# Designing a minibinder against a GntR family regulator

The site on this bacterial GntR family transcriptional regulator posed a problem of mixed chemistry. Its largely helical surface presented isoleucine, valine and methionine side chains alongside charged residues and a loop serine. A binder had to cover the nonpolar patch without stranding the neighbouring polar groups away from water or a partner.

Target sequence: MKLMQNSGVPIYQQIADSFKTDILAGRYEQGEFLPSIRGLAKDLKISVITTMKAYEQLADEGLITAAQGKGFYVNAQDSEMIKEQHLRKVEESLTDAIAAAEVAGISNDELKGMLEALLEVDK

Starting minibinder, 69 residues: SEEKERIRRALESAAEYAFELAKEAKRQGDHGGVSALKDRLYSIHDIAQEFGIDLEDFLVEKFEALENQ

Nothing was measured in the laboratory: all structures and effects on binding were computed predictions.

At the start, binder helix 2 presented Lys38, Tyr42 and His45 to the target, and helix 3 presented Glu56, Leu59, Val60, Phe63 and Glu64. Each step edited the best design so far, called the reference, and was compared with it.

## 1. Val60Trp

In the Val60Trp variant, predicted binding was stronger than in the reference. On binder helix 3, valine had rested against target Val48, Ile49 and Met52. Tryptophan kept Val48 and Met52, left Ile49, and reached target Ile37 and Arg38. The broad indole ring probably covered enough extra surface to outweigh the loss of a salt bridge between binder Glu64 and target Arg38. The edit was carried forward.

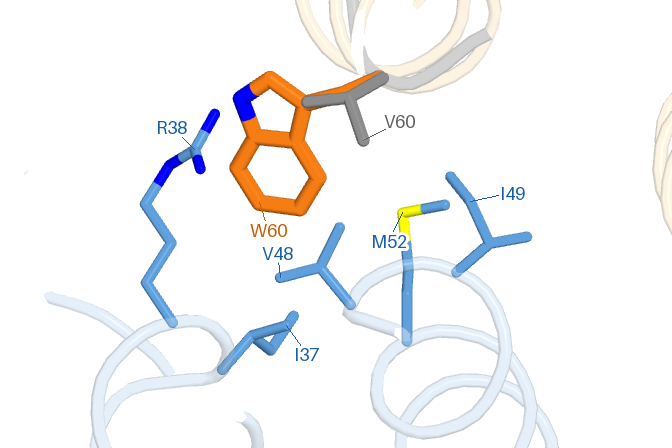
Val60Trp beside target Ile37, Arg38, Val48, Ile49 and Met52, with the old side chain gray, the new one orange and target residues blue. These views use one predicted model apiece and draw its polar contacts as dashes; the text follows the consensus of the predictions, so the two can differ.

## 2. Glu56Gln

The binder edit Glu56Gln read as a gain for predicted binding. This helix 3 glutamate had hydrogen-bonded to target Ser47 and the backbone of Val48. Glutamine kept the backbone bond, lost the bond to Ser47, and lay against both residues. Elsewhere, binder Asp57 gained a salt bridge with target Arg38. A better local fit or the new ion pair may have been responsible. Gln56 joined the reference.

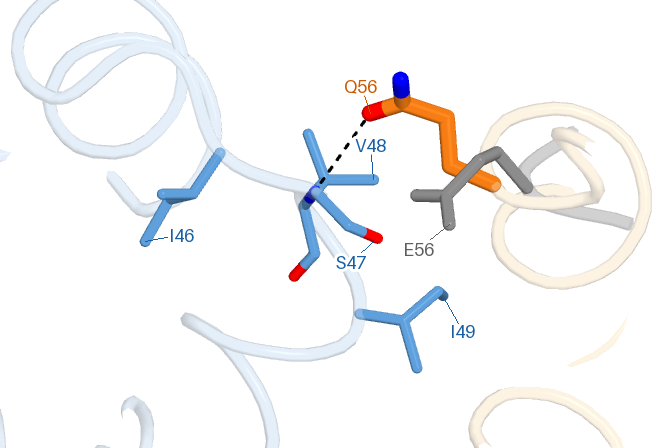
Glu56Gln with target Ile46, Ser47, Val48 and Ile49.

## 3. Ala10Ile, Gln56Asp and Trp60Val

The modelled outcome of Ala10Ile, Gln56Asp and Trp60Val together was a less stable complex. Binder position 10, in helix 1, made no lasting target contact with either side chain. Asp56 hydrogen-bonded to target Ser47 but let go of Val48, while Val60 touched only target Val48 and Ile49. Target Arg38 switched partners from binder Asp57 to Glu64. Losing the indole was a plausible cause, although this step could not separate the edits. None was kept.

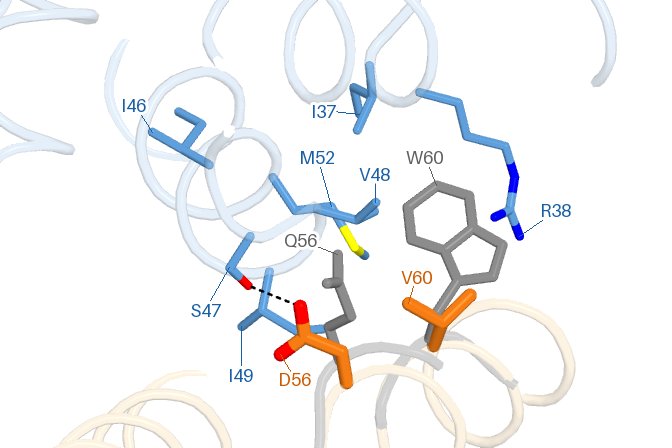
Trp60Val and Gln56Asp with target Ile37, Arg38, Ser47, Val48, Ile49 and Met52.

## 4. Leu59Arg

Swapped into the reference, Leu59Arg severely impaired predicted binding. Leucine on binder helix 3 had sat against target Ile49. The variant could not be placed reliably on the target, so its contacts were unknown. A likely explanation was the cost of pushing a charged, strongly hydrated group onto a hydrocarbon surface. Leu59 stayed.

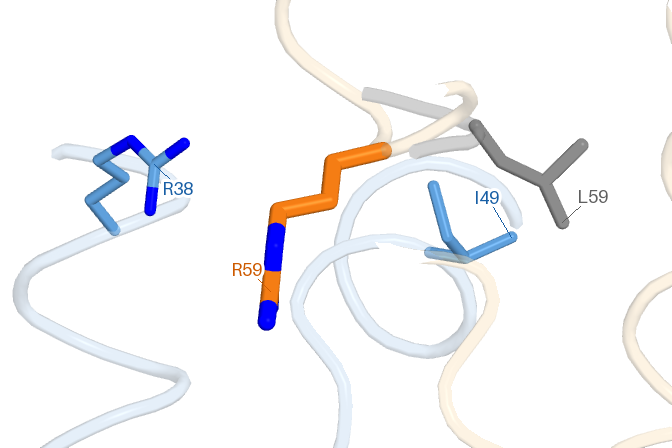
Leu59Arg laid onto the earlier design's pose, with target Arg38 and Ile49.

## 5. Tyr42Met

Following Tyr42Met, the target was expected to be bound far more weakly than by the reference. From binder helix 2, tyrosine had spanned target Ile49, Met52, Lys53 and Glu56, and hydrogen-bonded to that glutamate. No trustworthy arrangement emerged with methionine. A flexible chain may have been a poor substitute for a flat, rigid ring, though the edit removed ring and hydroxyl at once. It was dropped.

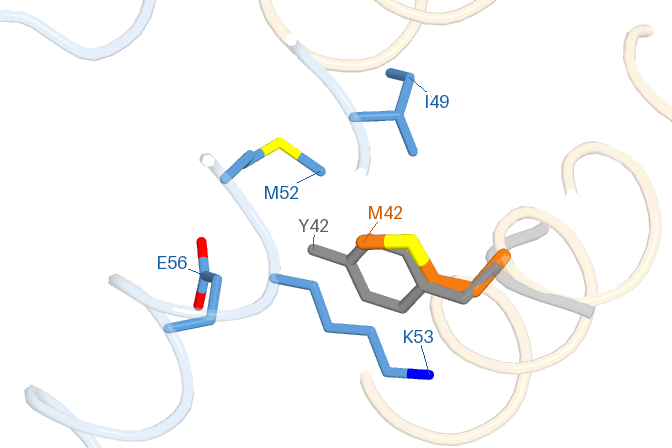
Tyr42Met with target Ile49, Met52, Lys53 and Glu56.

## 6. Asp46Tyr

For Asp46Tyr, predicted affinity went sharply down. The aspartate on binder helix 2 had only grazed target Lys53, and tyrosine found no steady partner. The salt bridge from binder Asp57 to target Arg38 also disappeared. These modest changes did not readily explain so large a loss, although a bulky ring here might have disturbed how the helices were seated. The reference was unchanged.

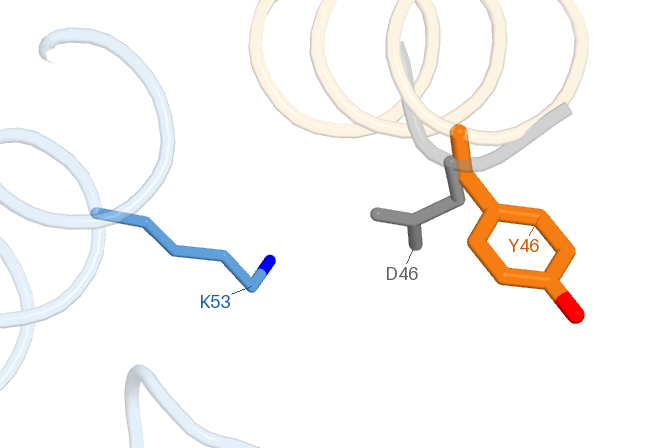
Asp46Tyr with target Lys53.

## 7. Trp60Val

In the Trp60Val variant, computed binding was far weaker than in the reference. Valine touched target Val48 and Ile49 but gave up Ile37, Arg38 and Met52. Binder Tyr42 also lost contact with target Met52, and binder Glu64 replaced Asp57 as the partner of target Arg38. Made alone, this reversal supported the inference from step 1 that the large ring supplied packing a small side chain could not. Trp60 was retained.

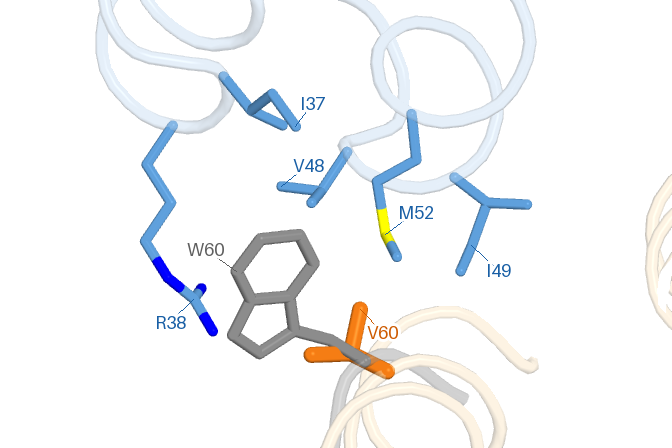
Trp60Val with target Ile37, Arg38, Val48, Ile49 and Met52.

## 8. His45Tyr

His45Tyr amounted to a large loss for predicted binding. Histidine on binder helix 2 had done two jobs, hydrogen-bonding to target Ser47 and leaning on Ile49. With tyrosine, the binder's position became uncertain. Although tyrosine is also aromatic and can form hydrogen bonds, it was probably too long to reproduce the geometry of the compact imidazole. The edit was discarded.

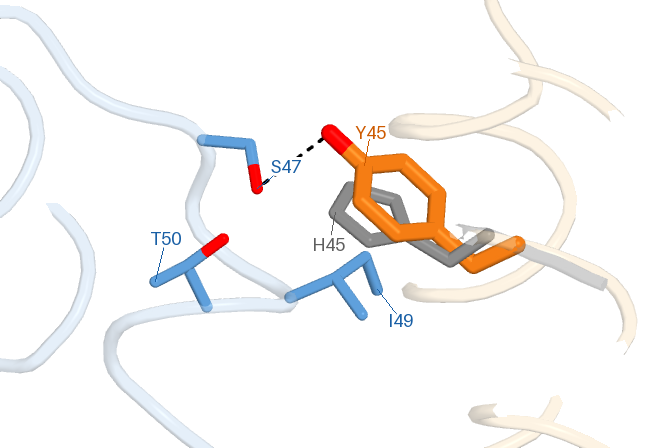
His45Tyr with target Ser47, Ile49 and Thr50.

## 9. His45Glu and Leu59Ala

The computed outcome of His45Glu with Leu59Ala was a greatly destabilized complex. Both original binder residues had touched target Ile49, and the histidine had also bonded to Ser47. The variant gave no dependable structure of the complex. Glutamate replaced a ring with a charged chain and alanine removed most of the leucine, so the pair plausibly uncovered Ile49. Their shares of the loss were unresolved, and neither was kept.

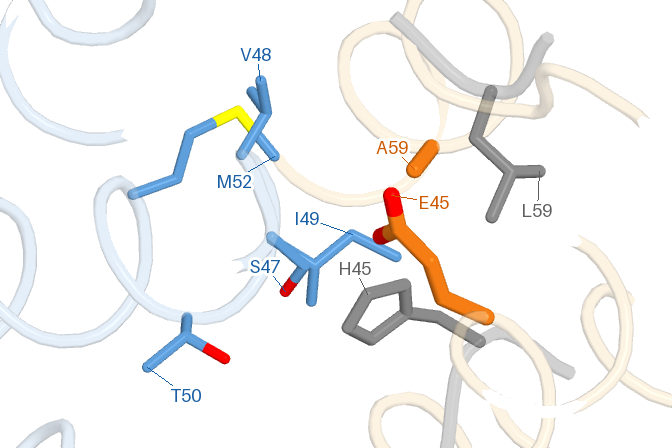
His45Glu and Leu59Ala with target Ser47, Val48, Ile49, Thr50 and Met52.

## 10. Lys38Asn

Introduced into the reference, Lys38Asn impaired modelled binding. Lysine on binder helix 2 had formed a salt bridge with target Glu56, which the shorter, neutral asparagine hardly reached. The ion pair therefore seemed useful, though this edit cost less than those at the nonpolar patch in steps 4 and 5. Lys38 remained.

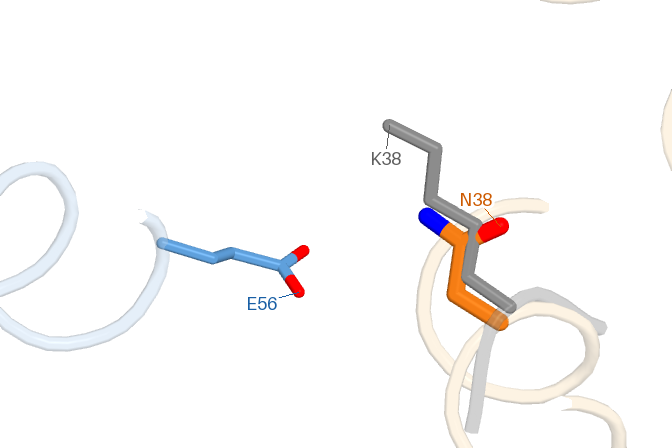
Lys38Asn with target Glu56.

## 11. Ser35Lys, Leu37Gln and Tyr42Phe

Following Ser35Lys, Leu37Gln and Tyr42Phe, the target was predicted to be bound better than by the reference. All three lay on binder helix 2. Lys35 formed a salt bridge with target Asp60, where serine had made no lasting contact, and position 37 had no steady partner before or after. Phe42 lost the hydrogen bond to target Glu56 but still covered Ile49, Met52, Lys53 and Glu56. Binder Asp46 also gained a salt bridge with target Lys53.

No single edit could be credited. Set beside step 5, however, the result suggested that the ring at position 42 mattered more than its hydroxyl. All three edits were carried forward.

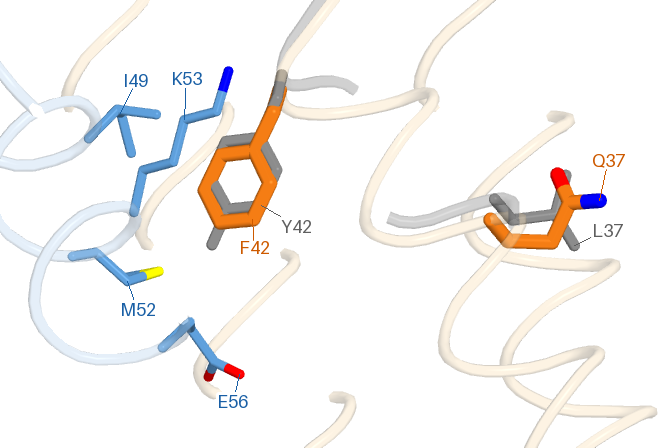
Tyr42Phe and Leu37Gln with target Ile49, Met52, Lys53 and Glu56.

## 12. Lys4Gln and Gln56Asp

For Lys4Gln with Gln56Asp, predicted affinity went up. Binder position 4, in helix 1, held no steady target contact in either form. Asp56 preserved glutamine's contacts with target Ser47 and Val48, including the backbone hydrogen bond, and added a hydrogen bond to Ser47 and packing against Ile49.

A short carboxylate suits a serine hydroxyl and the exposed backbone amides where a helix begins. That made Asp56 the likelier contributor, though it was not tested alone. It had made fewer contacts in step 3, where Trp60 was absent, so its value may have depended on its neighbours. Both edits entered the reference.

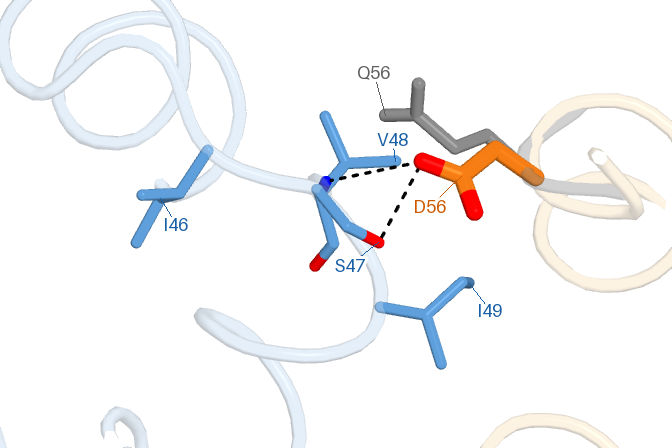
Gln56Asp with target Ile46, Ser47, Val48 and Ile49.

## 13. Asp46Ala

In the Asp46Ala variant, predicted binding was about as strong as in the reference. Alanine gave up the binder's salt bridge with target Lys53 and made no steady contact in its place. That pair apparently contributed little overall, as is common when water competes for both charges. The reference kept Asp46.

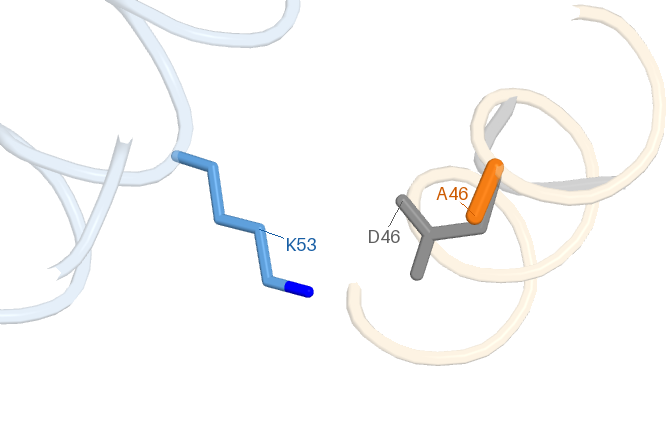
Asp46Ala with target Lys53.

## 14. Asn68His

Asn68His looked like a non-event for computed binding. At the end of binder helix 3, asparagine had only brushed Gln68 in a target loop, and histidine did the same. So marginal a contact probably gave neither side chain much influence. The edit was not adopted.

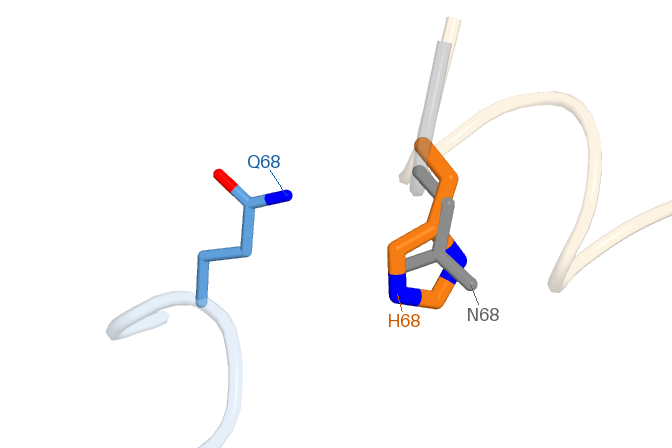
Asn68His with target Gln68.

## 15. Asp46Glu

The predicted outcome of Asp46Glu was a complex of essentially unchanged stability. Glutamate, one methylene longer, maintained the salt bridge with target Lys53. With steps 6 and 13, this suggested that binder position 46 accepted either acid or a small neutral residue, and that tyrosine's penalty came from something other than the lost charge. Asp46 stayed.

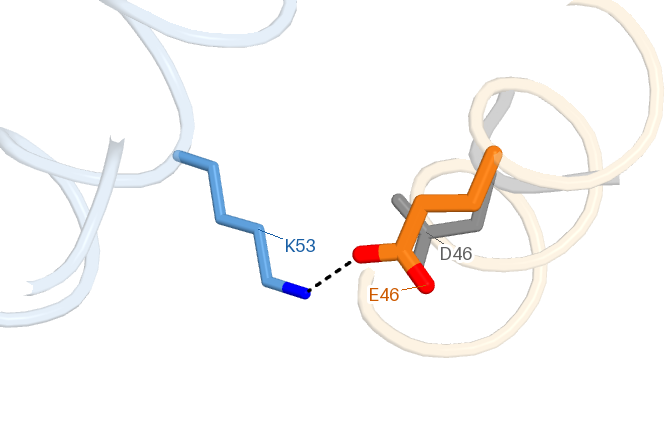
Asp46Glu with target Lys53.

## 16. Asp56Trp and Trp60Leu

Swapped into the reference, Asp56Trp and Trp60Leu severely impaired predicted binding. Binder Asp56 had fitted closely against target Ser47, Val48 and Ile49, while Trp60 had covered target Ile37, Arg38, Val48 and Met52. No reliable placement was found for the variant. It may have crowded a tight polar site while underfilling a broad nonpolar one, but those effects could not be separated. Both edits were dropped.

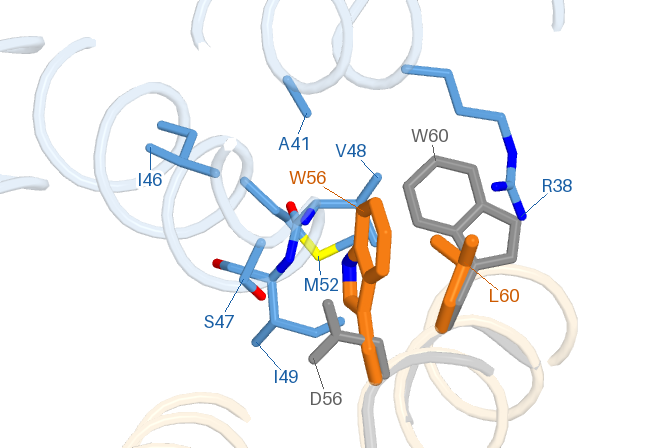
Asp56Trp and Trp60Leu laid onto the earlier design's pose, with target Arg38, Ser47, Val48, Ile49 and Met52.

## The final design

The best design came from step 12, and its predicted binding was far better than that of the start. It carried Lys4Gln, Ser35Lys, Leu37Gln, Tyr42Phe, Glu56Asp and Val60Trp, and its interface was modelled with confidence.

Final sequence: SEEQERIRRALESAAEYAFELAKEAKRQGDHGGVKAQKDRLFSIHDIAQEFGIDLDDFLWEKFEALENQ

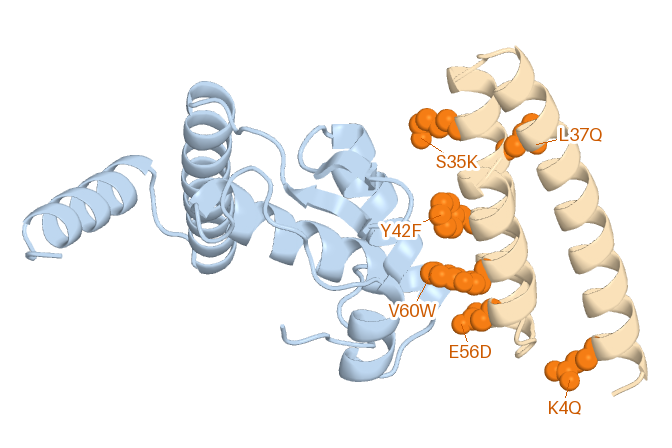
The whole final complex, with the target pale blue, the binder pale orange and side chains that differ from the start as orange spheres.

## What this target wants from a binder

The predictions favored broad nonpolar coverage of target Val48, Ile49 and Met52. On the binder, that meant tryptophan at 60, reaching on to target Ile37 and Arg38, an aromatic ring at 42 and leucine at 59. Binder Phe63 shared this patch but was never varied. Beside target Ser47, the favored binder residues were compact hydrogen-bonding ones: His45 and, alongside Trp60, Asp56.

Salt bridges appeared unequal in value. Binder Lys38 opposite target Glu56 was worth keeping, binder Lys35 opposite target Asp60 arrived within a favorable group of edits, and the bridge from binder Asp46 was dispensable. The predictions argued against valine at 60, arginine at 59, methionine at 42, and tyrosine at 45 or 46. They also disfavored two paired edits, His45Glu with Leu59Ala and Asp56Trp with Trp60Leu.